The nanobody covered a patch of the killer toxin-like beta/gamma crystallin domain of a protein from Streptomyces sp. DSM 15324. This surface combined a short helical stretch, exposed strands and the loops beside them, with polar and hydrophobic side chains intermixed.

Target sequence: MNVVAAAAVGIALATATQASAINYVDPSQCLSRDDLLMITHHGGGSPSNISCLANAGSLSGITIQQVNQVRTGNNVVQIWWSDGTSQIHQRWSTYNYNNRTITGITIR

Starting nanobody: EVQLVESGGGLVQPGGSLRLSCAASGVTFSPYVMGWFRQAPGKGREFVATHKTVGTSYRTNYADSVKGRFTISRDNAGNSVYLQMNSLRAEDTAVYYCLFERPDPSNPYVWYVYWGQGTQVTVSS

Predicted structure:
Amino acid sequence: MNVVAAAAVGIALATATQASAINYVDPSQCLSRDDLLMITHHGGGSPSNISCLANAGSLSGITIQQVNQVRTGNNVVQIWWSDGTSQIHQRWSTYNYNNRTITGITIR
Amino acid sequence: EVQLVESGGGLVQPGGSLRLSCAASGVTFSPYVMGWFRQAPGKGREFVATHKTVGTSYRTNYADSVKGRFTISRDNAGNSVYLQMNSLRAEDTAVYYCLFERPDPSNPYVWYVYWGQGTQVTVSS
Repeated sequence: MNVVAAAAVGIALATATQASAINYVDPSQCLSRDDLLMITHHGGGSPSNISCLANAGSLSGITIQQVNQVRTGNNVVQIWWSDGTSQIHQRWSTYNYNNRTITGITIR
Repeated sequence: EVQLVESGGGLVQPGGSLRLSCAASGVTFSPYVMGWFRQAPGKGREFVATHKTVGTSYRTNYADSVKGRFTISRDNAGNSVYLQMNSLRAEDTAVYYCLFERPDPSNPYVWYVYWGQGTQVTVSS
């Protein structure tokens, strides 16, 4: 019964030839600019865990654990959580969370 | 465990120069990002410069406030990054922090960011 997800996730990843969806950029871009999507995991300290993303597009079938903060910058961002729910995050806003797990991200 | 130790800070008059060094230990070296941020009293950390290695070349970025005065360089053999600071001004006064970033190899959307403990730079008559 190992239906997973592996195939579905693989298929989603196989469409990577579509317009360069969400571009990953290194954390120093989010640390030096305030207009990019910054997702902070396991809060502050050293090391910090950061996902820094730019440009419109969607990611599905991902797992980003222990999310503490989403800072949207100049982006409207829909985030899907591991509990099956989603939320839209408005531009120029910071949202704090208590160790939630992201399974999908759309930057509109 | 990655550890970063900054050195080279001190007191200097306006127009002077300092060279900061940051030695990294406990790191498996790779072509990732090293850099410098600074924090003045009562302010957040602000970007100064980064040095990225990409294949056999590199890319540097600087904050507008330091372009033309500061130069970042790296010695990969010693796992060190340097910041040459020329034409220093009072507004450059801050604690300067070394930065090291690498991606999680199994989850490319997650990066680890490591900070040093800081070195004080004071530009004053």

All structures and changes in binding described here came from computer prediction, with no laboratory measurement. Residues are numbered sequentially along each chain, without an antibody numbering scheme.

At the start, the binder's CDR3 ran along the target, with Y109, W111 and V113 making backbone hydrogen bonds to target S51, I50 and S48, respectively. Binder V33 and K52 met target D26, while framework residues F37, F47 and W115 covered target L31 and S32. Each design was built on and compared with the template, the best sequence up to that point.

## Design 1: V113->I

The CDR3 swap V113->I made predicted binding much weaker. The valine had rested against target P27 and I50 while its backbone paired with S48. With isoleucine, the complex could not be modelled reliably, suggesting that this spot had little room for another carbon.

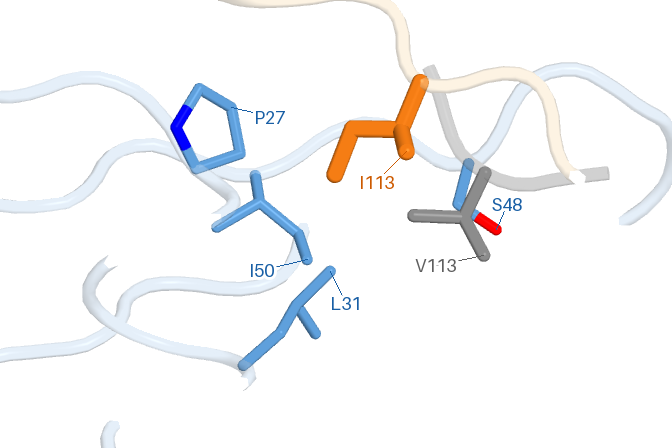
V113->I beside target P27, L31, S48 and I50, with the old side chain in gray, the new one in orange and target residues in blue. Throughout, dashed lines are the polar contacts of just the one model drawn; only those that persist from model to model count as bonds in the text.

## Design 2: Y114->S

Computed binding fell sharply with Y114->S in CDR3. The tyrosine had only grazed target S46 and P47, yet the serine variant found no dependable binding position. Such light contact hardly explained the loss, although the ring may also have supported the binder's loop.

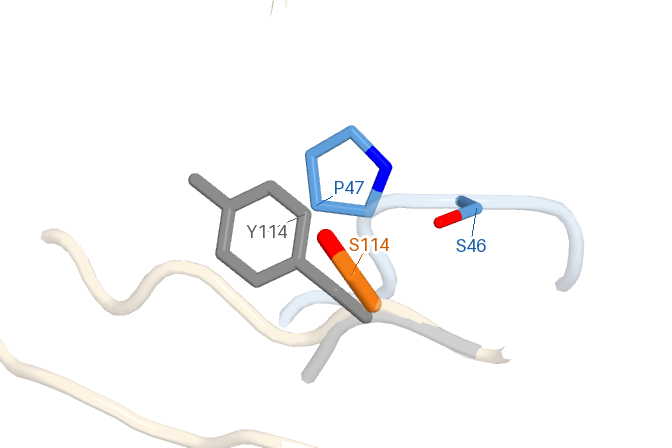
Y114->S, laid onto the template's pose, near target S46 and P47.

## Design 3: V33->T + Y112->H

V33->T in CDR1 and Y112->H in CDR3 together left predicted binding essentially unchanged. Threonine hydrogen-bonded to target D26, which valine had simply leaned on. Histidine replaced tyrosine's packing against target N49 with a hydrogen bond and also reached P47. Other contacts came and went, including the loss of binder V113's contact with target I50, so gains and losses may have cancelled. The template was kept.

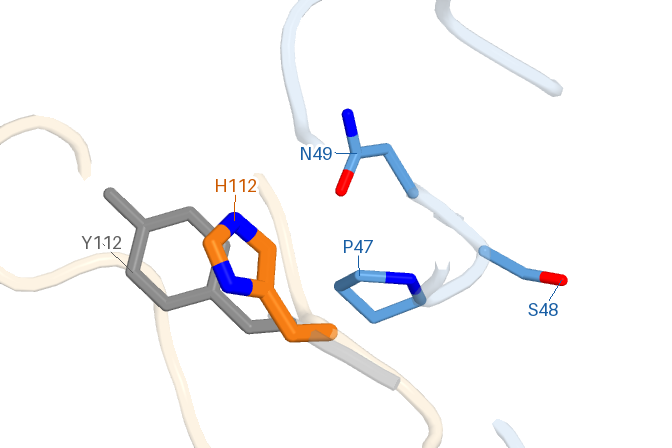
Y112->H with target P47, S48 and N49.

## Design 4: K52->Y + V110->I

With K52->Y in CDR2 and V110->I in CDR3, predicted binding was greatly reduced. The lysine had formed a salt bridge with target D26, and the valine had lain against target H41. No convincing complex emerged. Removal of the charge pair was a plausible cause, but this design could not separate the swaps.

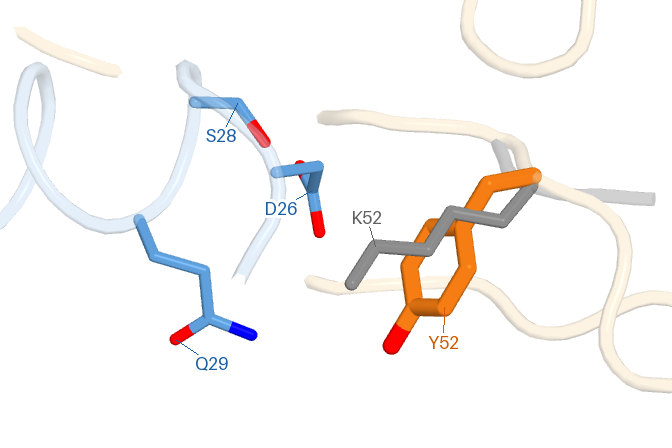
K52->Y, superimposed on the template's pose, near target D26, S28 and Q29.

## Design 5: Y112->T + Y114->D

The CDR3 pair Y112->T + Y114->D sent computed binding far down. Two rings, one against target N49 and one brushing S46 and P47, gave way to small polar side chains, and the binder's placement became uncertain. Design 2 suggested that losing the ring at 114 could have been enough.

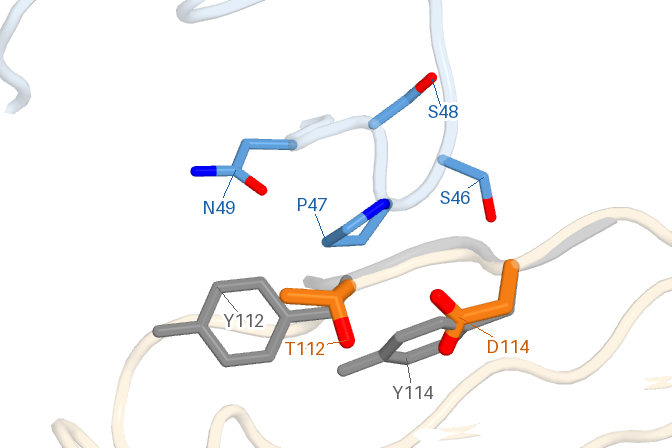
Y112->T + Y114->D, laid onto the template's pose, beside target S46, P47, S48 and N49.

## Design 6: K52->E

Predicted binding was far weaker after K52->E, and no trustworthy arrangement was found. In place of a salt bridge, the swap offered target D26 a second negative neighbour, since binder E101 was already close. Lysine probably both held the aspartate and offset that repulsion.

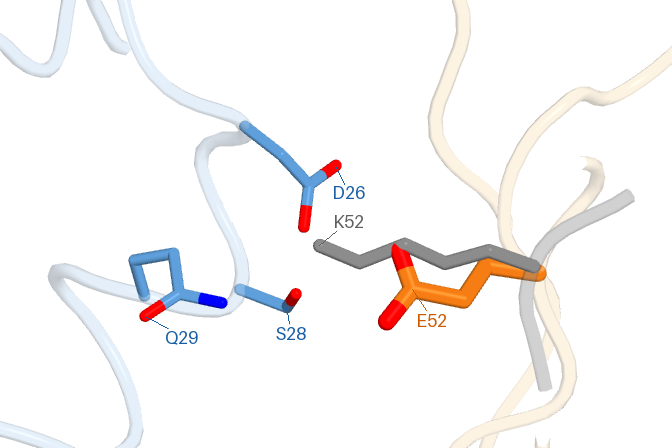
K52->E near target D26, S28 and Q29.

## Design 7: Y109->V

Y109->V in CDR3 improved predicted binding and became the template. Valine preserved the contact with target Y24 and the backbone hydrogen bond to S51, while trading target L59 for I64. Elsewhere, binder E101 gained a hydrogen bond to target S28, and K52 lost its packing against D26 but kept the salt bridge. Beta-branched valine favors an extended backbone, which may have suited the pairing with the target's strand.

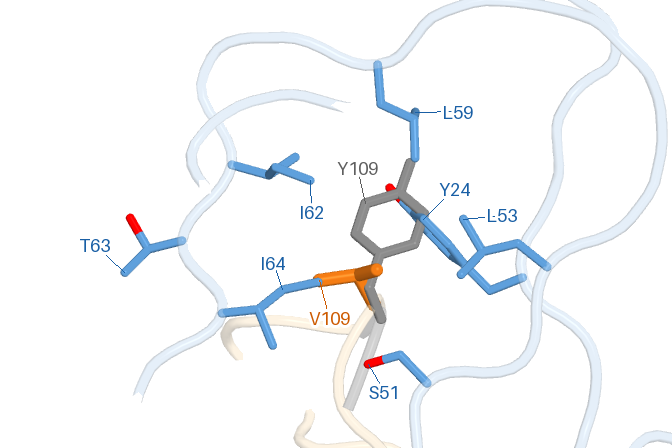
Y109->V among target Y24, S51, L59 and I64.

## Design 8: Y114->W

Computed binding went up with Y114->W, which was carried forward. Tyrosine lay against target P47 in this template, and tryptophan did the same. Binder K52 regained its packing on target D26, while V113 lost touch with target I50. Aromatic faces stack well on proline, and the broader indole plausibly covered it better.

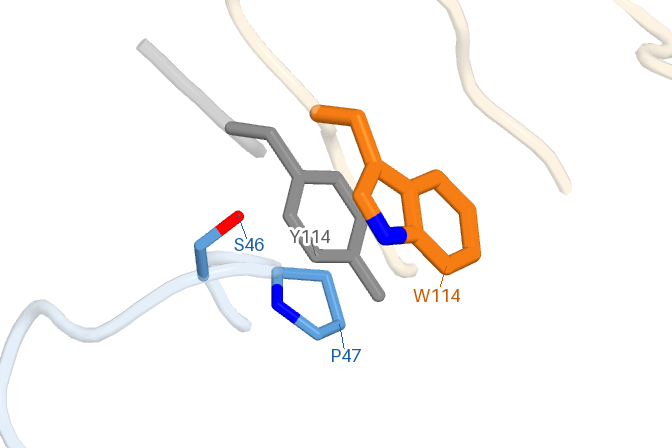
Y114->W beside target S46 and P47.

## Design 9: R59->V

The CDR2 swap R59->V made no appreciable difference to predicted binding, so the template stayed. Neither arginine nor valine kept a lasting contact with the target.

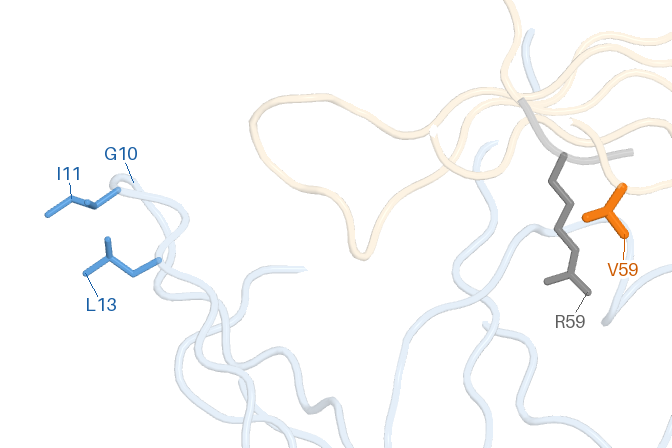
R59->V, with target G10, I11 and L13 drawn.

## Design 10: R59->N

With R59->N, computed binding held level and the template was retained. Asparagine, like arginine, found no regular partner on the target, so its amide apparently added nothing.

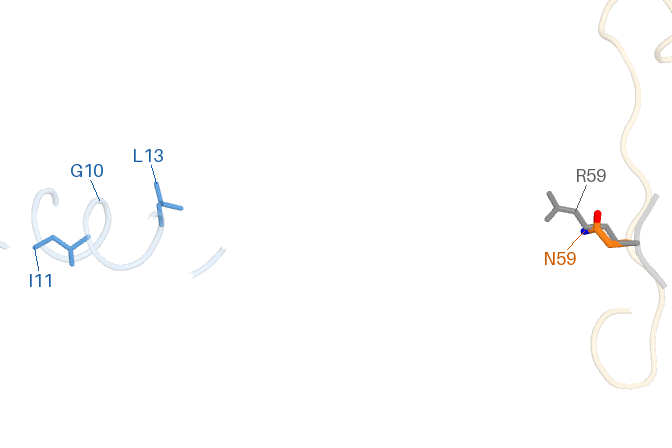
R59->N, shown with target G10, I11 and L13.

## Design 11: R59->W + N107->D

R59->W + N107->D reduced predicted binding severely. Position 59 still had no consistent target contact. In CDR3, asparagine had hydrogen-bonded to the backbone of target T63, whereas aspartate only skimmed that residue, and binder K52 also lost its packing on target D26. Aspartate cannot donate a hydrogen bond as an amide can, which made it the likelier culprit, though it was not tested alone.

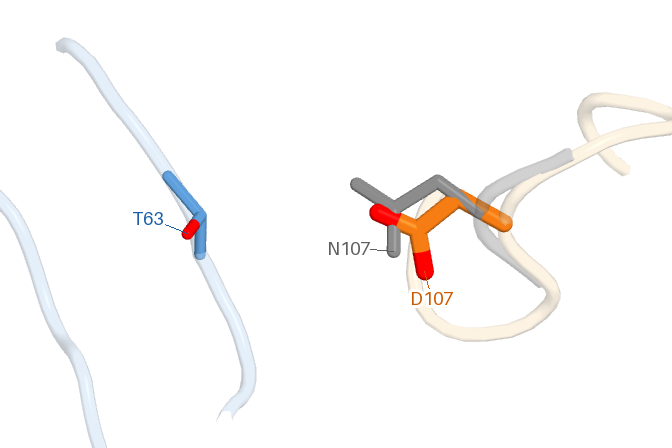
N107->D next to target T63.

## Design 12: P108->E

Predicted binding was weaker with P108->E in CDR3. Glutamate kept proline's contact with target Y24 and even added a hydrogen bond to it, so the contacts did not explain the decline. Proline's rigidity may have helped hold the loop in shape.

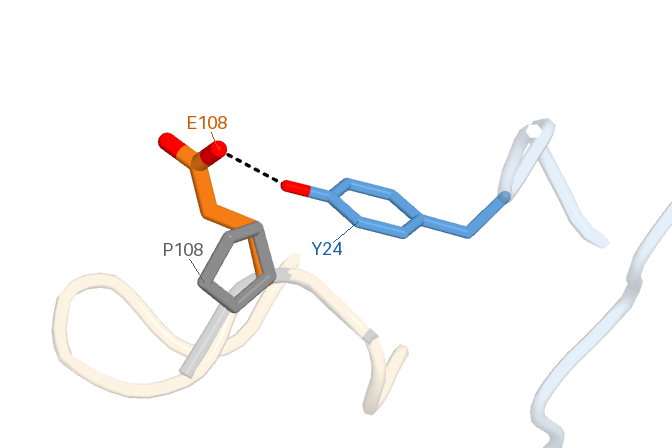
P108->E against target Y24.

## Design 13: V33->I

V33->I brought computed binding down. Both side chains touched target D26, but with isoleucine present, binder K52 no longer packed against that aspartate. The extra carbon may have crowded a site that had accommodated valine and, in design 3, the similarly sized threonine.

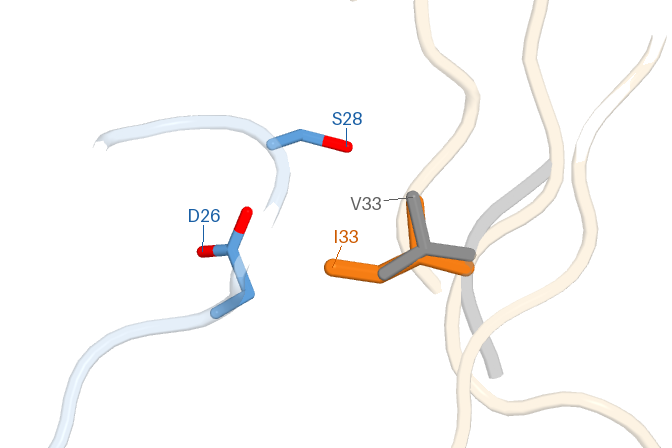
V33->I near target D26 and S28.

## Design 14: K52->I + N107->K

Combining K52->I + N107->K left predicted binding much reduced, with no reliable model of the complex. The swaps removed both the lysine that paired with target D26 and the amide that bonded to the backbone of target T63. Either could have mattered, though the result fitted the earlier losses at position 52.

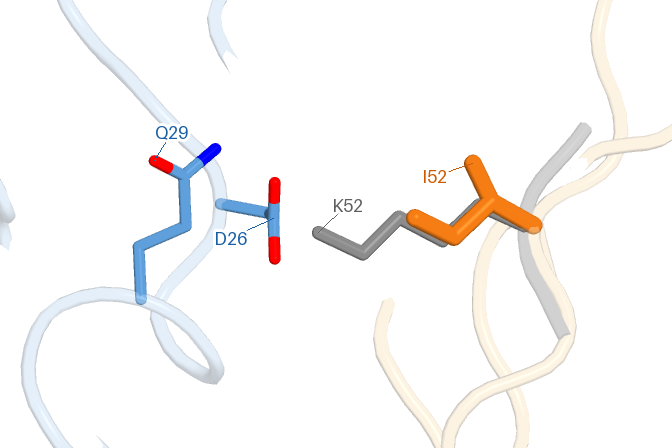
K52->I, placed on the template's pose, near target D26 and Q29.

## Design 15: R59->D

Predicted binding was about the same after R59->D, and the template stood. Neither residue engaged the target steadily, and tolerance of a reversed charge suggested that this position lay outside the working interface.

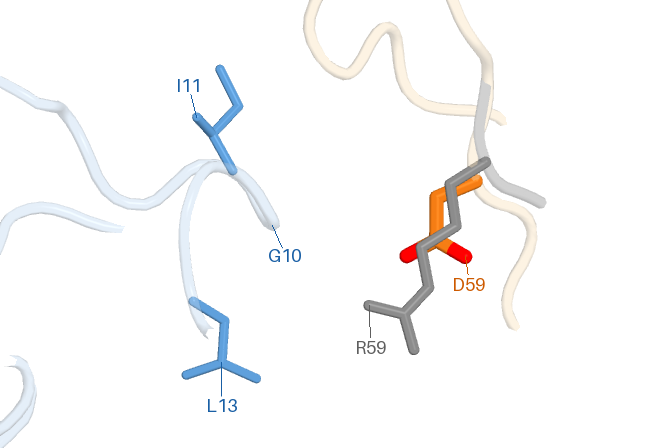
R59->D, with target G10, I11 and L13 in view.

## Design 16: N107->R + W114->L

Computed binding dropped steeply with N107->R + W114->L, and the binder had no well-defined place on the target. Asparagine had bonded to the backbone of target T63, and tryptophan had covered target P47. Arginine may have been too long for the first role and leucine a poor substitute for a ring, but their effects could not be told apart.

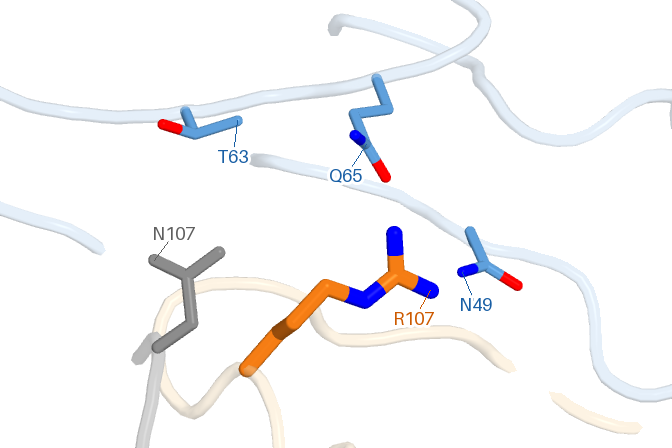
N107->R, laid onto the template's pose, near target N49, T63 and Q65.

## Design 17: V110->I + Y112->N

V110->I + Y112->N made predicted binding stronger and gave a new template. Isoleucine kept valine's contact with target H41 and extended to N49. Asparagine still touched target P47, but hydrogen-bonded to N49 where tyrosine had packed against it. Binder P108 lost contact with target Y24, as did V109 with target I64. The swaps may have complemented each other around N49, one supplying packing and the other a polar partner, but neither could be credited alone.

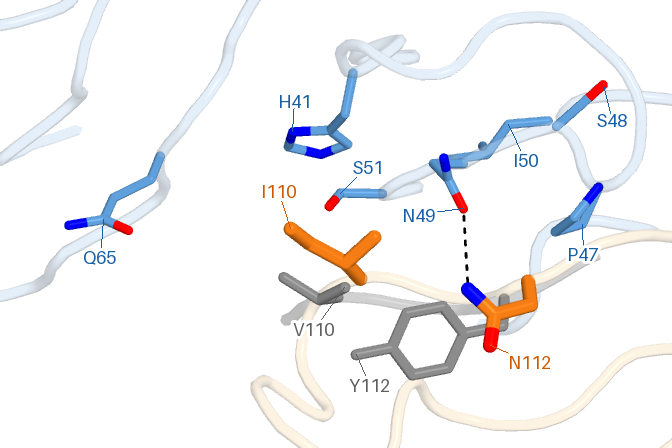
V110->I + Y112->N among target H41, P47, S48, N49 and I50.

## What the target asked of a binder

Design 17 was the best overall, carrying Y109->V + V110->I + Y112->N + Y114->W. Its predicted binding was much stronger than that of the starting nanobody, and its interface was modelled with confidence.

Final nanobody: EVQLVESGGGLVQPGGSLRLSCAASGVTFSPYVMGWFRQAPGKGREFVATHKTVGTSYRTNYADSVKGRFTISRDNAGNSVYLQMNSLRAEDTAVYYCLFERPDPSNPVIWNVWWGQGTQVTVSS

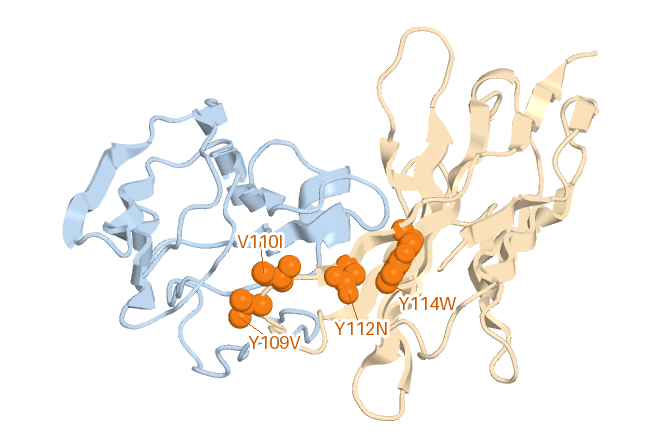
The final complex, with the target in pale blue, the binder in pale orange and the side chains changed from the start as orange spheres.

The predictions favored a CDR3 paired with the target's backbone through binder positions 109, 111 and 113. They preferred valine at 109 beside target Y24, valine at 113 against P27, and a large aromatic at 114 over P47. Isoleucine at 110 with asparagine at 112 suited the surface around target H41 and N49. Target D26 was best met by lysine at binder position 52, with a compact neighbour at 33.

Binder W111 and E101 covered target D26 to S28, and framework F37, F47 and W115 covered L31 and S32, although none was varied. Binder position 59 accepted valine, asparagine or aspartate without benefit.

The predictions argued against losing the lysine at 52, enlarging 33 or 113 to isoleucine, removing the ring at 114, or exchanging proline 108 for glutamate. Charged residues at 107 also appeared unfavorable, though they were only tested alongside other swaps.